Substitutions in a nanobody against a copper chaperone from a Saprospiraceae bacterium

Target sequence: MTATTEILVFKTDIGSPEAGKRLEPFLAALPAVLRWTVDCDDVDCVLRVEVSERLDPKRIIEQVAAAGFSCEELT

Starting nanobody, numbered sequentially along the chain: QVQLQESGGGLVQAGDSLRLSCAASGRTDSISLMGWFRQAPGKEREFVAGIRWSNGITHYADFVKGRFTISRDNVKNTVYLQMNSLKPEDTAVYYCAAIAIRDRGRPFEAIVYWGQGTQVTVSS

Here is the predicted structure of the unmutated complex.
Amino acid sequence: MTATTEILVFKTDIGSPEAGKRLEPFLAALPAVLRWTVDCDDVDCVLRVEVSERLDPKRIIEQVAAAGFSCEELT
Amino acid sequence: QVQLQESGGGLVQAGDSLRLSCAASGRTDSISLMGWFRQAPGKEREFVAGIRWSNGITHYADFVKGRFTISRDNVKNTVYLQMNSLKPEDTAVYYCAAIAIRDRGRPFEAIVYWGQGTQVTVSS
Repeated sequence: MTATTEILVFKTDIGSPEAGKRLEPFLAALPAVLRWTVDCDDVDCVLRVEVSERLDPKRIIEQVAAAGFSCEELT
Repeated sequence: QVQLQESGGGLVQAGDSLRLSCAASGRTDSISLMGWFRQAPGKEREFVAGIRWSNGITHYADFVKGRFTISRDNVKNTVYLQMNSLKPEDTAVYYCAAIAIRDRGRPFEAIVYWGQGTQVTVSS
């Protein structure tokens, strides 16, 4: 049975793919996180996180902050 | 696709050393970071150590305090975690992880792959 995935979307200040590599250990620490994308060309530097199960967006915000970036949920 | 296989876990006494191995296969050319996480019973999975594939730079969690060393063998596509001065608090399932990145197209994408885990038990 394929698990239902969800997408969480955030505004960040991640300005380049190189800067975005700093997210790697922080987001991987959340077992529900399957993959993510960062749109560095977007004025909002949108971070999309795909999760395998419901995850409180605050958990992602905390990890992105620990990596050194601003992060707020886009609704 | 990346497949990861851990080995080297076991039961040891406090103060002993163990070396964990993780062999990567499949699309290994896309790997950005490989590393180790651990999960003790009743706790959340936590980062232990990672190595950046492009330049070999290592990162360690604070609790490691110089006791663990991550390294890699480019020929075997394998990463190692040398764990010295083991404590009962180090008892956990240790997971190898690989983060693959696609830089083509926009936006860039990162995908996490996990091994099955290897048990490390440290008795006092």

All structures and binding effects described here are computed predictions, and none has been measured.

1. Within the binder, L33K, I99T, A110L and V112D together greatly decrease predicted affinity relative to the starting design, which remains the current lead. Originally, L33 in CDR1 packs against target E24 and P25, while I99, A110 and V112 in CDR3 all touch target W36. The variant has no reliable pose. Placing polar or charged groups at three nonpolar contacts is a plausible cause.

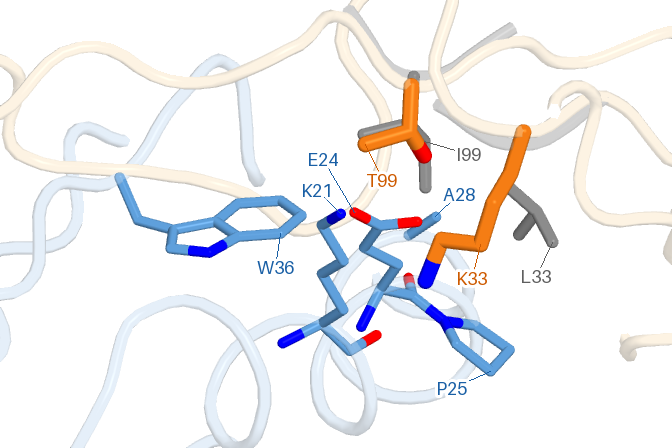
L33K and I99T overlaid on the earlier pose near target E24, P25 and W36, with old side chains gray, new ones orange and target residues blue. Dashes in these pictures mark polar contacts in a single prediction; the text follows the consensus of the predictions, so the two can differ.

2. The variant with I101V and F108Y, both in CDR3, is predicted to bind more strongly and becomes the current lead. Y108 keeps the packing on target P17 and V38 and the backbone hydrogen bond to V38. It also reaches target G20, and its hydroxyl allows a hydrogen bond to target E24. Position 101 only grazes the target either way, so the tyrosine is the likelier contributor.

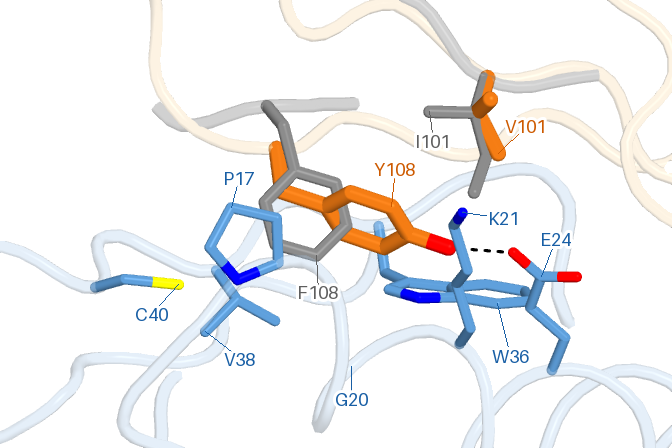
F108Y and I101V with target P17, G20, E24 and V38.

3. The model estimates that R52K with I99Y sharply diminishes binding. In CDR2, R52 forms a salt bridge with target E24 and a hydrogen bond to the backbone of target K21, and lysine retains neither. Y99 adds a hydrogen bond to target W36, but framework F37 moves from target A28 and A29 to P31, and framework E44 loses its salt bridge to target R59. The bulky ring may displace the binder.

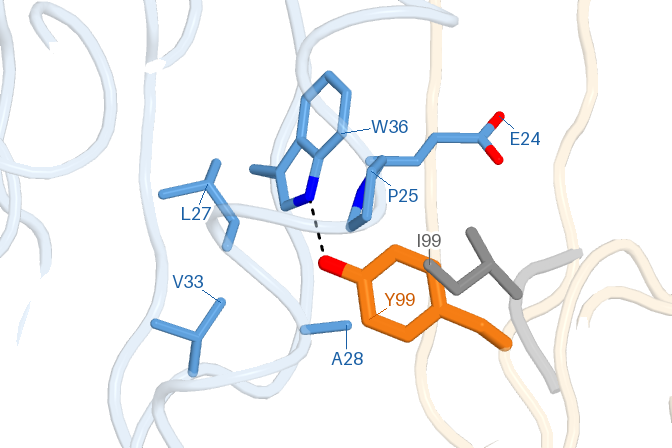
I99Y with target E24, A28 and W36.

4. L33E with I111V greatly decreases predicted affinity. In CDR3, V111 packs against target R35 just as isoleucine does. Position 33, however, exchanges its packing on target P25 for a negative charge close to target E24, which suggests that repulsion drives the loss.

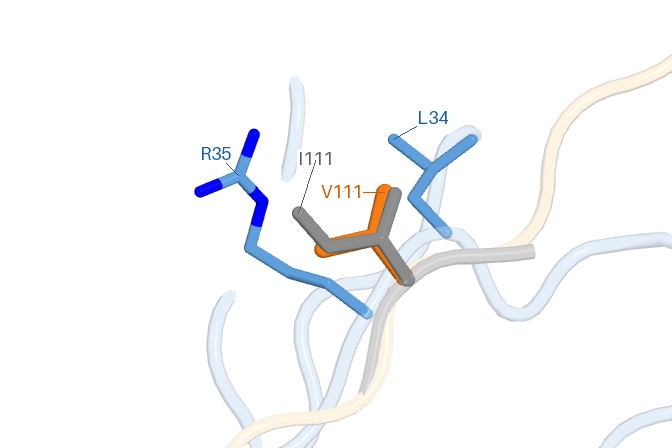
I111V with target L34 and R35.

5. The variant combining L33N, R52K, Y108D and I111V is expected to bind far more weakly than the current lead. No dependable pose emerges. The substitutions remove the leucine on target P25, the arginine paired with target E24 and the ring against target P17, G20 and V38, so their individual costs cannot be separated.

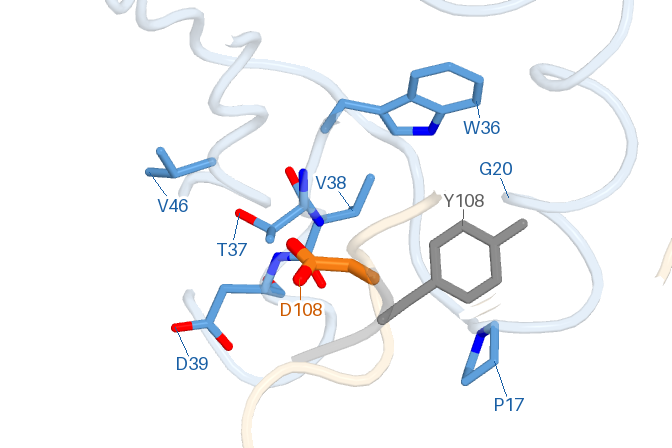
Y108D overlaid on the earlier pose near target P17, G20 and V38.

6. The model estimates that V101I with I111E leaves binding about the same, and neither is kept. I101 remains peripheral. E111 preserves the packing on target R35 and adds a salt bridge to it, but binder E109 loses its own bridge to that arginine. One ion pair seems simply to replace another.

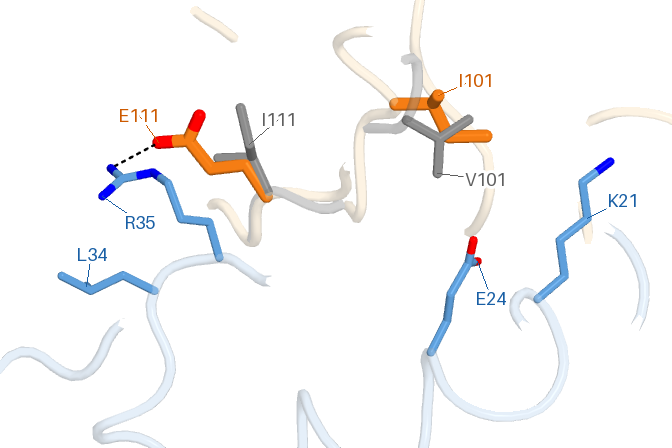
I111E and V101I with target K21, E24, L34 and R35.

7. L33H with R52K decreases predicted affinity. H33 packs against target E24 and hydrogen bonds to it, giving up leucine's contact with target P25. K52 makes no lasting target contact. The new hydrogen bond apparently does not make up for what both positions surrender.

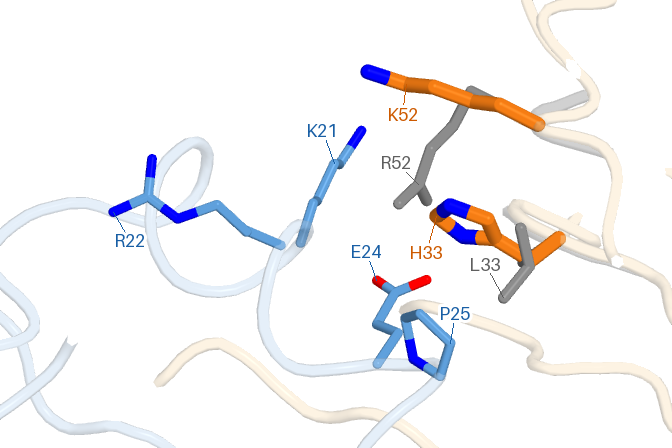
L33H and R52K with target K21, E24 and P25.

8. The variant carrying S32M and I99V is predicted to bind far more weakly than the current lead. The model cannot place it with confidence. In CDR1, S32 hydrogen bonds to target E24, which a methionine side chain cannot do in its place, while valine shortens the side chain resting on target E24, A28 and W36. This pair alone does not show which matters more.

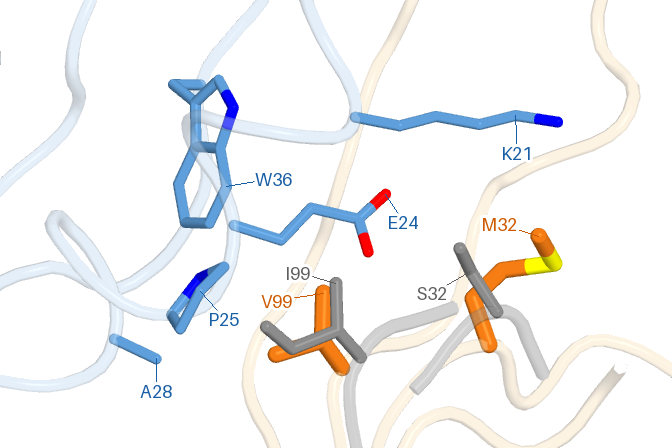
I99V and S32M with target E24, A28 and W36.

9. The model estimates that I99V with P107R leaves binding essentially unchanged, so the current lead stands. V99 packs only against target E24. In CDR3, R107 brushes target T37 and V38, whereas proline packs on T37 and D39. Binder R106 gains contacts with target G15 and C40, perhaps compensating. Valine thus appears tolerable at 99, pointing to S32M as the main liability in variant 8.

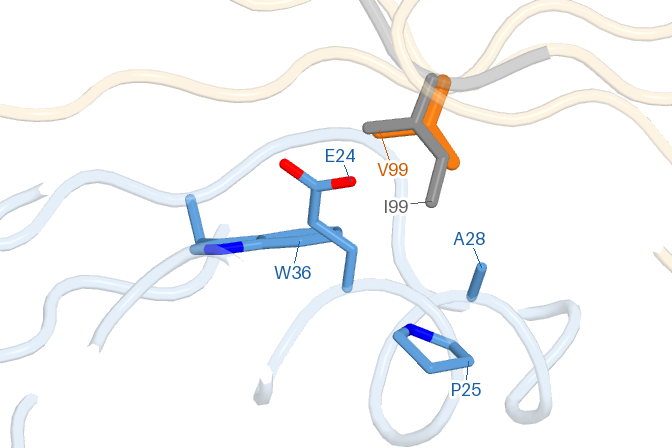
I99V with target E24, A28 and W36.

10. L33K with R52H greatly decreases predicted affinity. The variant has no credible pose. Although lysine could in principle pair with target E24, it replaces a nonpolar contact with target P25, and histidine is probably too short to reproduce the interactions of R52 with target K21 and E24.

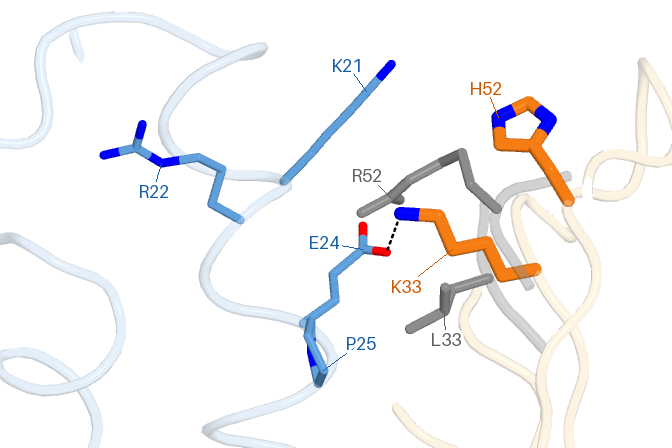
L33K and R52H with target K21, E24 and P25.

11. The variant with R52N, Y108F, A110G and V112T is expected to bind far more weakly than the current lead. Its placement is uncertain. Besides removing two side-chain partners of target E24, it alters A110 and V112, whose backbones hydrogen bond to target W36 and L34. Flexible glycine and polar threonine may weaken this strand pairing and the accompanying packing on W36.

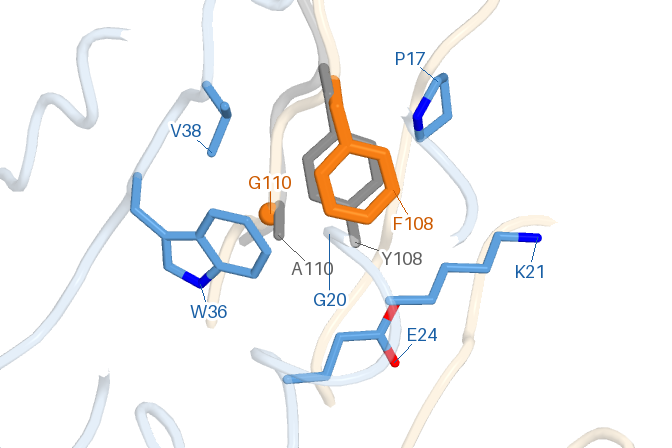
Y108F and A110G with target P17, E24, W36 and V38.

12. The model estimates that L33F with R52Y boosts binding, and this variant becomes the current lead. F33 packs against target E24 as well as P25. Y52 loses the salt bridge to E24, but keeps the hydrogen bond to the target K21 backbone and also packs on P25. Aromatic rings seem to suit this proline-bearing helix, and a positive charge at 52 is evidently dispensable.

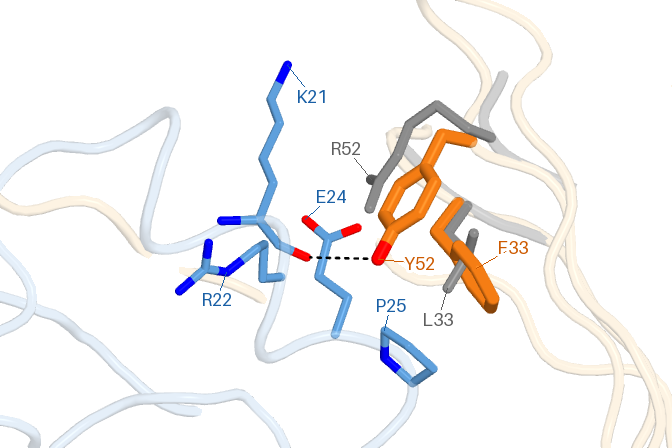
R52Y and L33F with target K21, E24 and P25.

13. Together, I99Y, Y108P, I111N and V112I greatly decrease predicted affinity. No convincing pose remains to inspect. Proline lacks the amide hydrogen that could support the backbone pairing of position 108 with target V38. The larger residues at 99 and 112 may also crowd target W36, and asparagine offers less nonpolar surface to target R35.

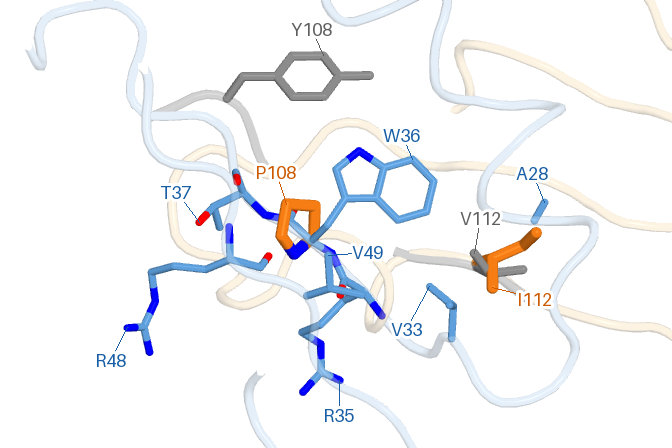
Y108P and V112I overlaid on the earlier pose near target R35, W36 and T37.

14. The variant with S54V, I99V, P107W and Y108A is predicted to bind more strongly and becomes the current lead. In CDR2, V54 loses serine's glancing contact with target K21. V99 still packs on target E24 and W36, and W107 on target D39. A108 gives up the hydrogen bond to target E24 and some packing, but retains target P17 and the backbone bond to V38. Binder R106 gains a backbone hydrogen bond with target C40. That may extend the strand pairing, though the contacts do not clearly explain the gain.

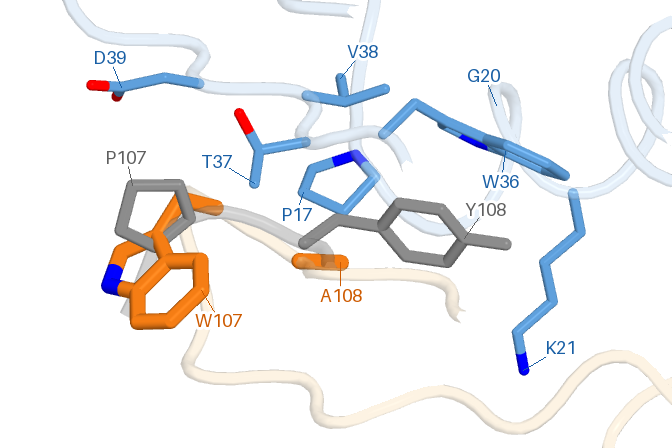
Y108A and P107W with target P17, V38 and D39.

15. The model estimates that S32R with V99L sharply diminishes binding. R32 replaces serine's hydrogen bond to target E24 with a salt bridge, but brings its positive charge close to target K21. L99 keeps valine's partners. Binder F33, F37 and F47 lose packing on target E24, A28 and P25, respectively, suggesting that the larger side chains unsettle the fit against the helix despite new hydrogen bonds from binder R106.

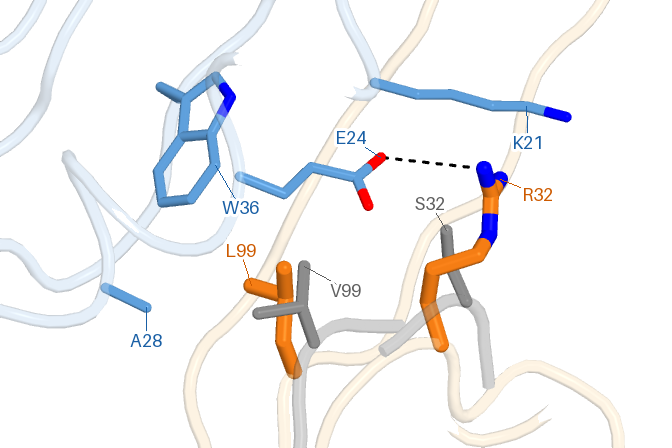
V99L and S32R with target K21, E24 and W36.

16. A108M with A110P greatly decreases predicted affinity. The model finds no reliable pose. Both alanines make backbone hydrogen bonds, to target V38 and W36 respectively, and proline at 110 cannot donate one. Disrupted strand pairing is the likely cause, although methionine beside target P17 may contribute.

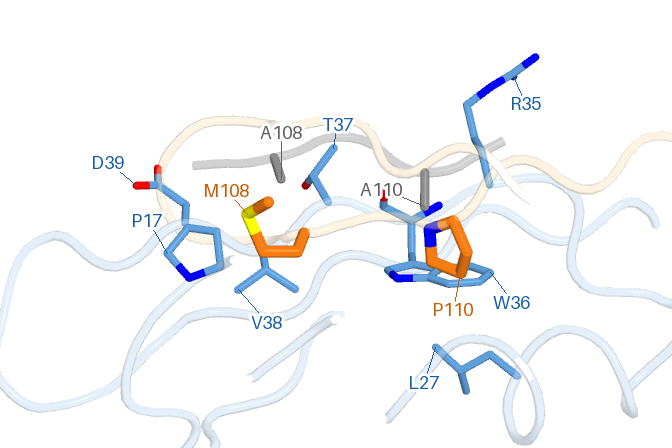
A110P and A108M overlaid on the earlier pose near target P17, W36 and V38.

The best design is variant 14, which differs from the start by L33F, R52Y, S54V, I99V, I101V, P107W and F108A. It has a confidently modelled interface and is predicted to bind far more strongly than the starting nanobody.

Final sequence: QVQLQESGGGLVQAGDSLRLSCAASGRTDSISFMGWFRQAPGKEREFVAGIYWVNGITHYADFVKGRFTISRDNVKNTVYLQMNSLKPEDTAVYYCAAVAVRDRGRWAEAIVYWGQGTQVTVSS

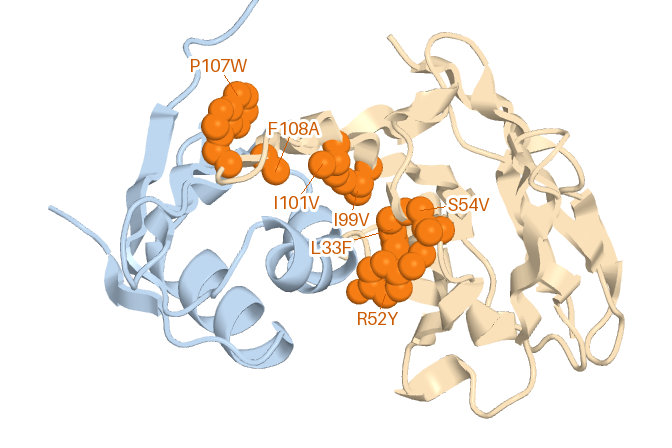
The final complex, with the target pale blue, the binder pale orange and side chains that differ from the start as orange spheres.

Against this target, the predictions favor a CDR3 that pairs like a strand, with the backbones of binder positions 106, 108, 110 and 112 bonded to target C40, V38, W36 and L34. They favor alanine at 110, valine at 112 and valine or isoleucine at 99, all around target W36. Position 108 accommodates alanine or an aromatic ring, and 111 accommodates isoleucine or glutamate against target R35.

On the target helix, the predictions favor serine at binder position 32 to bond with target E24, and aromatic residues at 33 and 52 against target P25. Framework F37, E44, R45 and F47 complete the interface. They disfavor proline at 108 or 110, long side chains at 32, charged or polar residues at 33, lysine at 52, and leucine or tyrosine at 99. Because every variant combines substitutions, these preferences are inferences, but together they favor backbone pairing and close packing over additional salt bridges.